Substitutions in a minibinder against bacterial peptide deformylase

The target is bacterial peptide deformylase: MALLEIRTYPDPVLRKVAKPIDDINDDIIKLAEDMIETMRLFRGAGLAANQVGVPIRMIVLEPESDKKDRGNKKSDALILINPVIVKSEEEEIAEEGCLSLPKFYEYIKRAKKVSVKGLSTANIPFEMECDGHMARAFQHEIDHLNGVLFIDYLSPIKRNLFKKKYVKKDR

The starting minibinder is: SRRRRLDRLIDIAVDVYKEGDTEKDRRAALRAFRRFLRKHPDPELKRLYRQLRRARKNPKRFKKILMRFLRALLKARRQ

A model of the two together, with the target as the first chain:
């Protein structure tokens, strides 16, 4: 397993529309495993293949534990190939960050509940209904596959603040 | 233990990589890396440490070398 480079704004790869995956081969499975390792090392809730410089339609996510306590045992990460949101309900505003936009956080309105379809790495249809943090994570990561960053949802005032603070500074 | 100190070093490297550091933060990380390498010498990590030190005023180059350093730390943790 290898640690992948996370691409950061304004890297052009973050704006590419990811290509569908037609052949789930060993290279795809290896990339998924490397993405999970990378996501976990950097403590991300999710990661899209665009963010590691490979604009193909694959995402990985950390599942949220139902148990609130200890036993901080990691469940298997979710891998979705060619994911699409097929249903959205209700709205919720919550804070988002992104590994590709370090040190920038903002409140973003998204659907509270979503249904997502895609394929597993075994080429088996996958469908999941979720809400809250998971629903937000799916929407965030699927947006990456379409070249959409959460800053695209900012009001004009907040977008100007982003440009002044984040883009002008080179740290 | 070596393993515990290595895990802490990995956390420091991750934090500096993620946060878009100042030169001050990069120098603090370099001091931690040096302290570990004095106690637990490793030729590959020493070579990369020297490259990091030379790049300390160039955030972009430092970040690229830091990724290689992180990979070497993860390899060392396996051993």
């Amino acid at each position: 397993m290898a640690l992948l480079e996370i691409r950061t704004y304004p890297d052009p790869v973050l704006r590419k529309v990811a290509k569908p995956i037609d052949d789930i081969n060993d290279d795809i499975i290896k990339l998924a495993e490397d993405m999970i390792e990378t996501m976990r090392l950097f403590r991300g809730a999710g990661l899209a293949a665009n963010q590691v410089g490979v604009p193909i339609r694959m995402i990985v996510l950390e599942p949220e534990s139902d148990k609130k306590d200890r036993g901080n045992k990691k469940s298997d990460a979710l891998i979705l190939i060619n994911p699409v949101i097929v249903k959205s309900e209700e709205e919720e505003i919550a804070e988002e960050g992104c590994l590709s936009l370090p040190k920038f956080y903002e409140y973003i309105k998204r659907a509270k509940k979503v249904s997502v379809k895609g394929l597993s790495t075994a080429n088996i249809p996958f469908e999941m209904e979720c809400d809250g943090h998971m629903a937000r994570a799916f929407q965030h990561e699927i947006d990456h596959l379409n070249g959409v960053l959460f800053i695209d949802y900012l009001s004009p005032i907040k977008r100007n603040l982003f440009k002044k603070k984040y883009v002008k500074k080179d740290r | 233990s070596r393993r515990r100190r290595l895990d802490r070093l990995i956390d420091i490297a991750v934090d500096v990589y993620k946060e878009g550091d100042t030169e001050k933060d990069r120098r603090a990380a370099l001091r931690a890396f040096r302290r570990f390498l004095r106690k637990h010498p490793d030729p590959e990590l020493k070579r990369l440490y020297r490259q990091l030190r030379r790049a300390r005023k160039n955030p972009k180059r430092f970040k690229k070398i830091l990724m290689r350093f992180l990979r070497a730390l993860l390899k060392a943790r396996r051993q």

Nothing here is measured in a lab: the structures are predicted, and each effect is judged from the computed quality of the interface.

Step 1 makes K63H and L74V in binder helix 4, and predicted affinity is much higher than at the start. K63 only grazes target T8, whereas H63 rests against target P102. The smaller V74 keeps target L41 but lets go of L3. In helix 1, binder V16 and Y17 gain hydrogen bonds to target K103 and the L99 backbone, respectively. Neither substitution can be credited alone, and both carry forward into the reference, the best design so far.

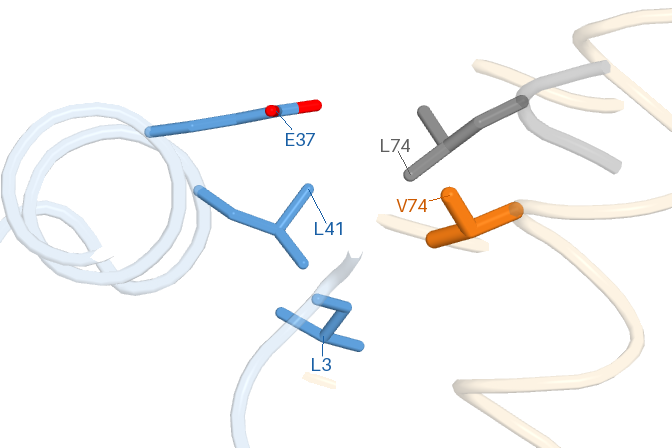
L74V beside target L3, E37 and L41, with the old side chain gray, the new one orange and target residues blue. The close-ups each come from a single predicted structure, whose polar contacts are dashed; only those that persist from model to model count as bonds in the text.

Step 2 combines K18F in helix 1 with the reversal H63K, giving a much poorer predicted binder. Binder K18 hydrogen bonds to the backbone of target F42 and R43. Phenylalanine cannot do this and instead lies against target F42, L99 and P102. Position 63 loses its contact with target P102, the pose shifts, and the new hydrogen bonds from binder V16 and Y17 disappear. The reference stays.

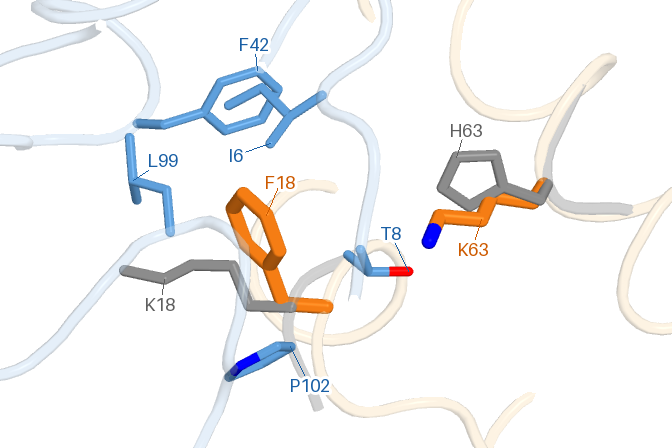
K18F and H63K near target I6, T8, F42, L99 and P102, with the old binder laid onto the new pose.

Step 3 pairs K18F with R78K in helix 4, and the pair is computed to be strongly unfavorable. K78 keeps the salt bridge to target E37 but drops arginine's hydrogen bond to the target M1 backbone. F18 again trades the bonds to target F42 and R43 for nonpolar contact, while binder Y17 loses target F42 and L99. Neither is kept, and suspicion falls on K18F, the substitution shared with step 2.

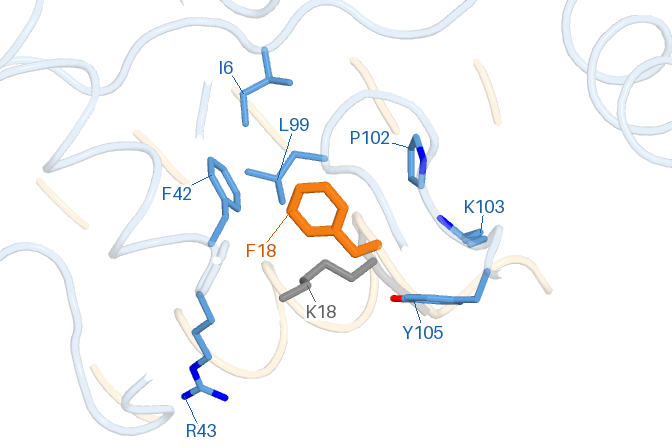
K18F among target I6, F42, R43, L99, P102, K103 and Y105.

Step 4 makes R71Y in helix 4 and yields a better predicted binder. Arginine offers a hydrogen bond to the target L3 backbone. Tyrosine bonds to the target L4 backbone instead and settles among target L3, L4, L41 and F42. Its ring probably suits this hydrophobic patch because it covers nonpolar surface while still presenting a polar tip. Y71 joins the reference.

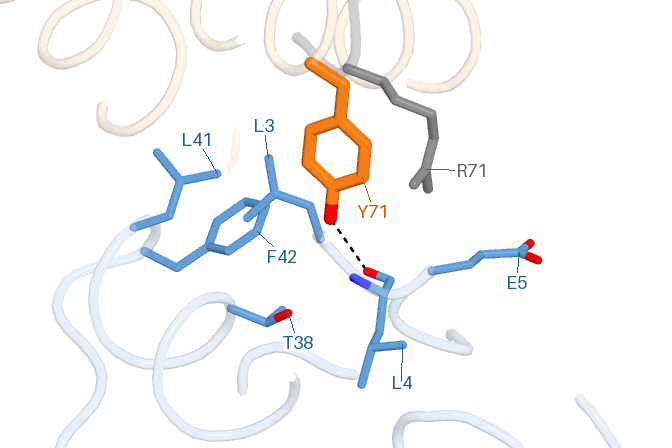
R71Y with target L3, L4, E5, T38, L41 and F42.

Step 5 tries Y71E, and predicted affinity is lower. Glutamate only brushes target L3, giving up both the ring's packing and the backbone hydrogen bond. A short, charged side chain appears ill suited to these leucines and phenylalanine, so the reference retains Y71.

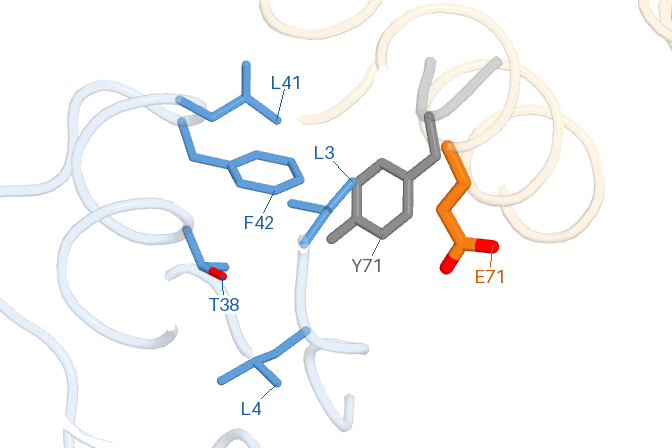
Y71E with target L3, L4, T38, L41 and F42.

Step 6, D11E in helix 1, leaves predicted affinity about the same. D11 forms a salt bridge with target R43, while the longer E11 makes only marginal contact. That bridge may be dispensable, perhaps because binder D15 can also pair with R43. The reference keeps D11.

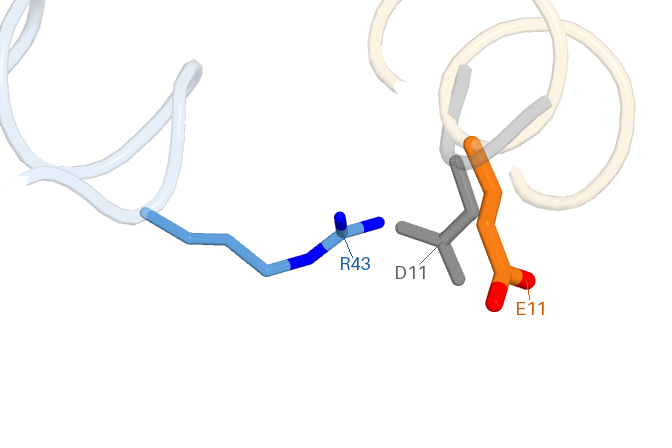
D11E beside target R43.

Step 7 makes K18Y alone, and the result is a much poorer predicted binder. Tyrosine lies against target F42, L99 and P102 and hydrogen bonds to the L99 backbone, but lysine's bonds to the backbone of target F42 and R43 are gone. Binder Y17 also loses target F42 and its own bond to L99. This isolates position 18 and suggests that extra aromatic contact cannot replace an amine donating to backbone carbonyls. K18 stays.

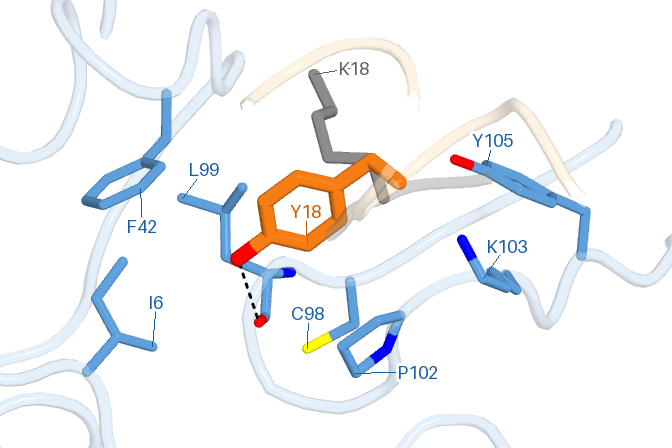
K18Y among target I6, F42, C98, L99, P102, K103 and Y105.

Step 8 introduces V16L in helix 1 and P59D in helix 4, which together are computed to be favorable. L16 keeps valine's main-chain hydrogen bond to target K103. P59 has no stable partner, whereas D59 sits against target K169, although binder K60 loses its salt bridge to target D170. An acid plausibly suits the target's basic C-terminal stretch, but the two effects are not separated. Both enter the reference.

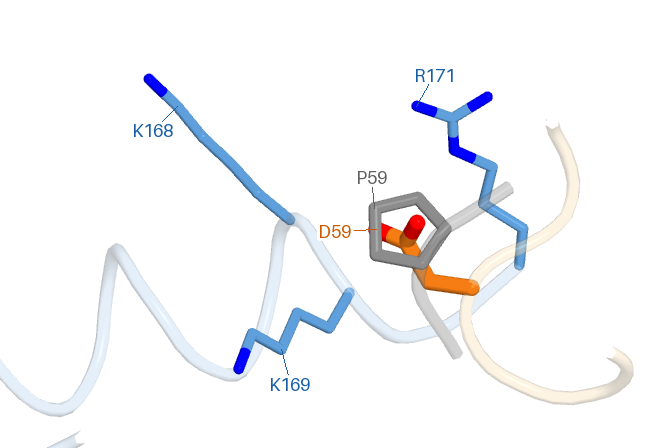
P59D near target K168, K169 and R171.

Step 9 makes V14I in helix 1 and M67S in helix 4, and predicted affinity is lower. I14 keeps target R43 but touches L41 in place of F42. The small, polar S67 loses methionine's contact with target F42 and finds no lasting replacement. Both withdraw from the same ring, a likely cause of the decline, and neither is kept.

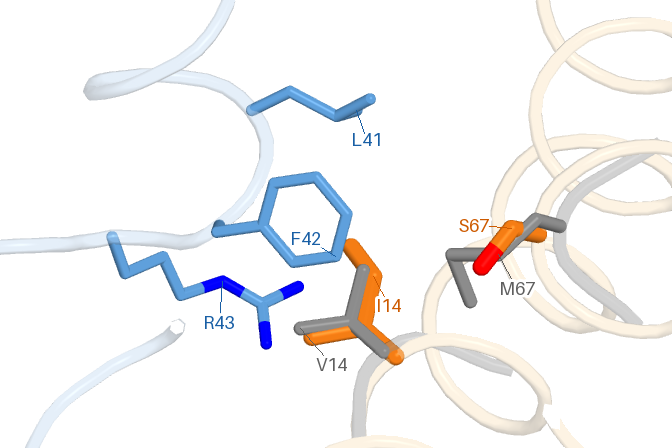
V14I and M67S with target L41, F42 and R43.

Step 10 combines V14W with D21W in a binder loop, producing a much poorer predicted binder. In the reference, V14 rests on target F42 and R43, and D21 forms a salt bridge with target K103. The variant cannot be placed reliably on the target, so there are no new contacts to explain the result, and crowding by tryptophan is only a guess. The reference stands.

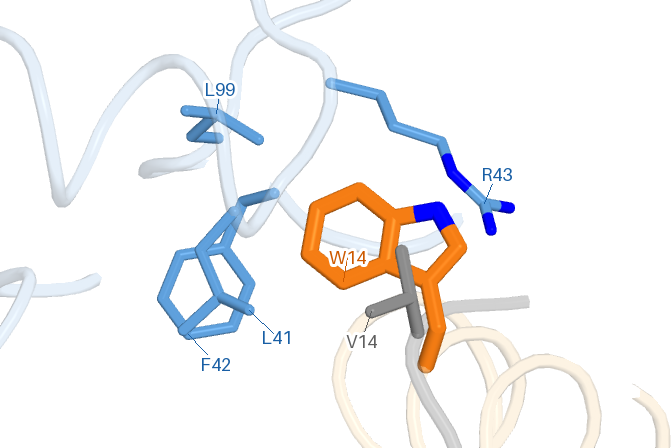
V14W with target L41, F42, R43 and L99.

Step 11, D21A with D59E, is computed to be unfavorable. A21 gives up the salt bridge to target K103, while E59 reaches further than aspartate and bridges to target K103 and K169. Binder L16 and Y17 lose their main-chain bonds to K103, and binder E19 stops packing against target Y105. D21 may help hold this part of the binder against the target loop, a role the new bridges do not seem to fill. Both substitutions are dropped.

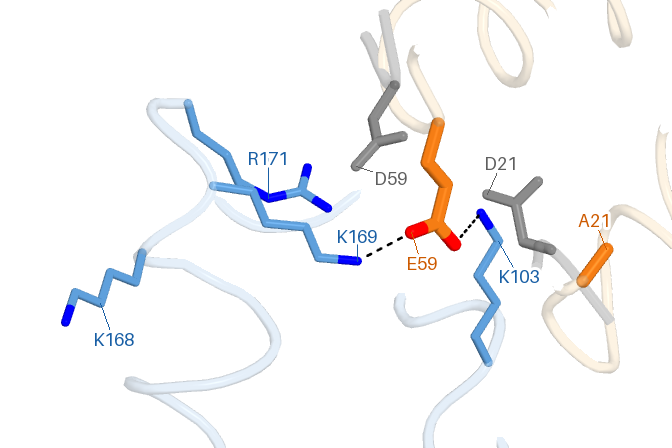
D59E and D21A near target K103, K168, K169 and R171.

Step 12 makes K18L along with L70A in helix 4, and the design is a poorer predicted binder. L18 retains only the main-chain bond to target K103. Alanine is too short to reach target L41 and F42 as L70 does, and binder M67 moves from target F42 to E5 and I6. Polar and hydrophobic contacts are lost together, so the cost cannot be apportioned. The reference is unchanged.

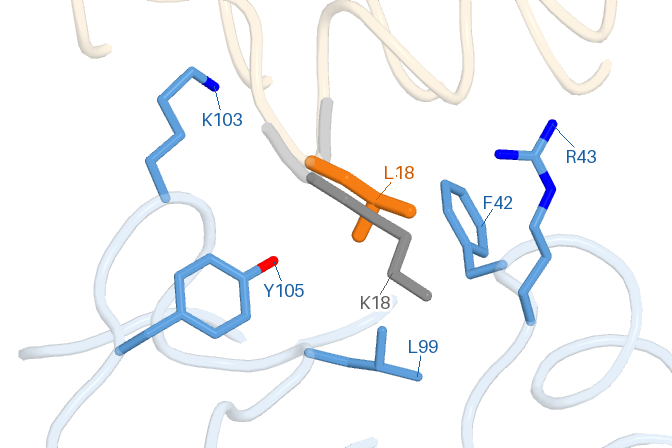
K18L with target F42, R43, L99, K103 and Y105.

Step 13 applies K18F and R78K to the current reference, and predicted affinity is much lower. K78 preserves the salt bridge to target E37, which points toward F18 as the cause. The bonds to the target F42 and R43 backbone vanish again, binder Y17 loses target F42 and L99, and binder D59 leaves target K169. The substitutions adopted since step 3 do not rescue this pair, and it is set aside.

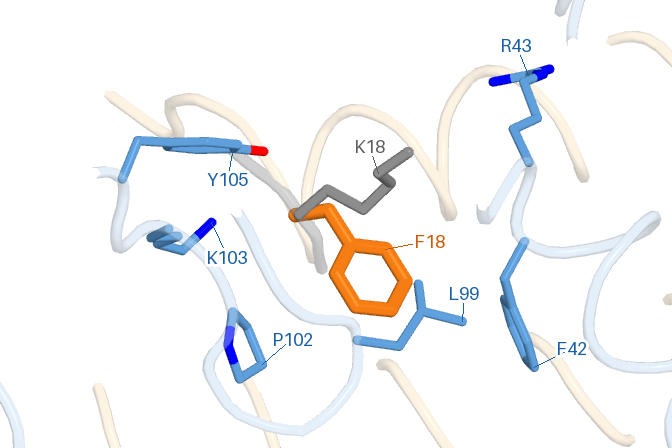
K18F with target F42, R43, L99, P102, K103 and Y105.

Step 14 tests K18V alone, which is computed to be strongly unfavorable. Valine keeps the main-chain bond to target K103 but reaches none of F42, R43 or L99. Nearby, binder L16 and Y17 lose their bonds to target K103, and binder E19 its bond to target Y105. Since a small side chain fares as badly as the aromatics, missing lysine chemistry is a likelier explanation than bulk. K18 remains.

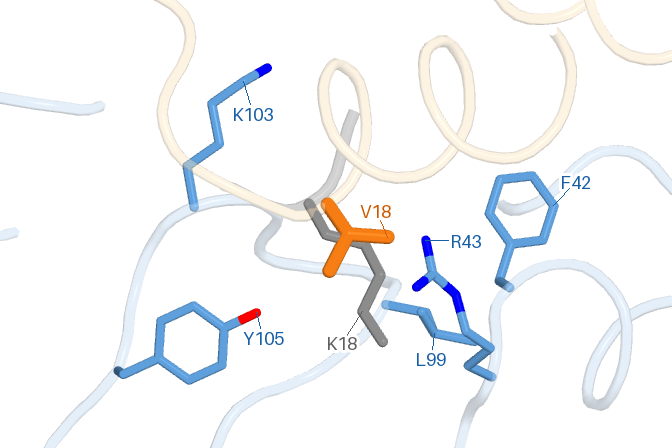
K18V with target F42, R43, L99, K103 and Y105.

Step 15 makes K60R and M67F in helix 4, giving a poorer predicted binder. R60 turns a glancing contact with target D170 into a salt bridge, and F67 touches target F42 as methionine does. These contacts do not explain the decline. Neither substitution carries forward.

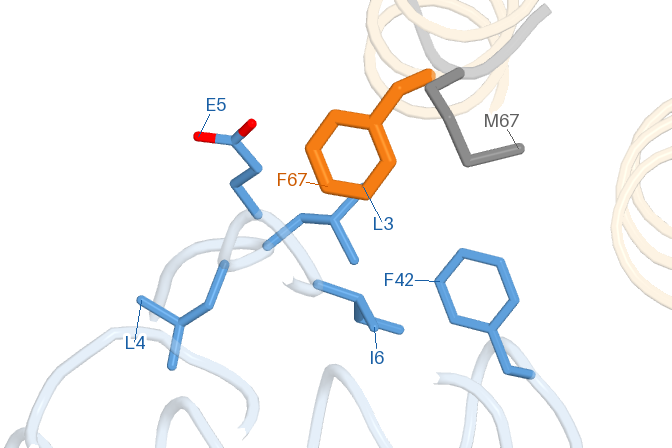
M67F near target L3, L4, E5, I6 and F42.

Step 16 joins K18F to D21L, and predicted affinity is much lower. F18 lies against target F42 and L99 without any of lysine's hydrogen bonds. L21 still touches target K103 but cannot pair with its charge, and binder L16 and Y17 lose their main-chain bonds to that residue. Nonpolar contact again seems a poor exchange for this polar network, and the reference holds.

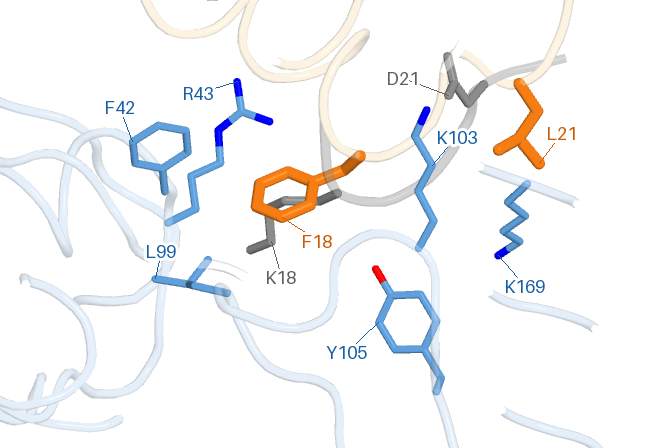
K18F and D21L with target F42, R43, L99, K103, Y105 and K169.

Step 17 makes Y17F in helix 1 and K60G in helix 4, a combination computed to be unfavorable. Without the hydroxyl, F17 keeps target F42 but loses the bond to the L99 backbone and the contact with P102. Position 60 stays at the fringe of target K169 and D170, and binder M67 slips off target F42. The missing hydroxyl may be responsible, though glycine could also loosen helix 4. Neither is adopted.

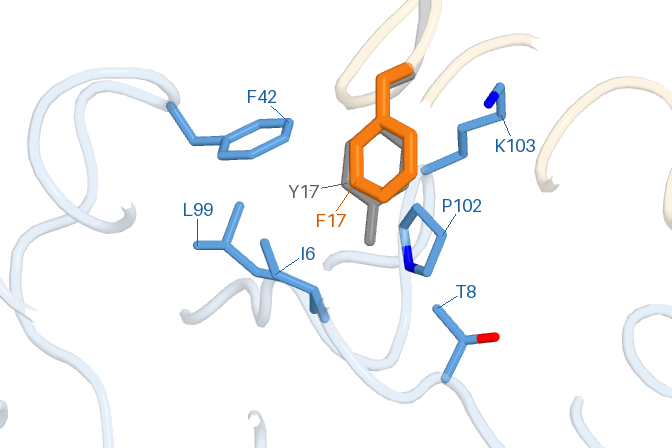
Y17F among target I6, T8, F42, L99, P102 and K103.

The best design is the reference from step 8, carrying V16L, P59D, K63H, R71Y and L74V. It is a much better predicted binder than the start, with a confidently modelled interface. Its sequence is: SRRRRLDRLIDIAVDLYKEGDTEKDRRAALRAFRRFLRKHPDPELKRLYRQLRRARKNDKRFHKILMRFLYALVKARRQ

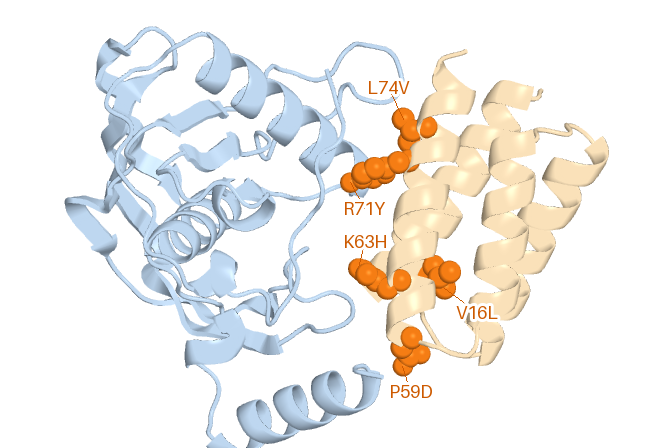
The whole final complex, with the target pale blue, the binder pale orange and side chains that differ from the start as orange spheres.

The predictions favor a binder that covers the hydrophobic patch of target L3, L4, L41 and F42. The clearest evidence is for tyrosine at binder position 71, which combines packing with a backbone hydrogen bond and outperforms both arginine and glutamate. Binder V14, M67, L70 and V74 complete the nonpolar cover, though they are only changed in paired substitutions.

At the target loops around R43 and L99 to Y105, the predictions favor well-placed polar groups. Above all this means lysine at binder position 18, bonded to the target F42 and R43 backbone. With less certainty, they favor tyrosine at binder 17 for the target L99 backbone, and aspartates at 21 and 59 facing target K103 and K169. Binder D11 and D15 pair with target R43 and binder R78 with target E37, and position 11 tolerates glutamate. The predictions argue against aromatic or aliphatic replacements for binder K18 and, on paired evidence, against tryptophans at 14 and 21, small side chains at 67 and 70, and removing the acid at 21. An added salt bridge is no guarantee of higher predicted affinity.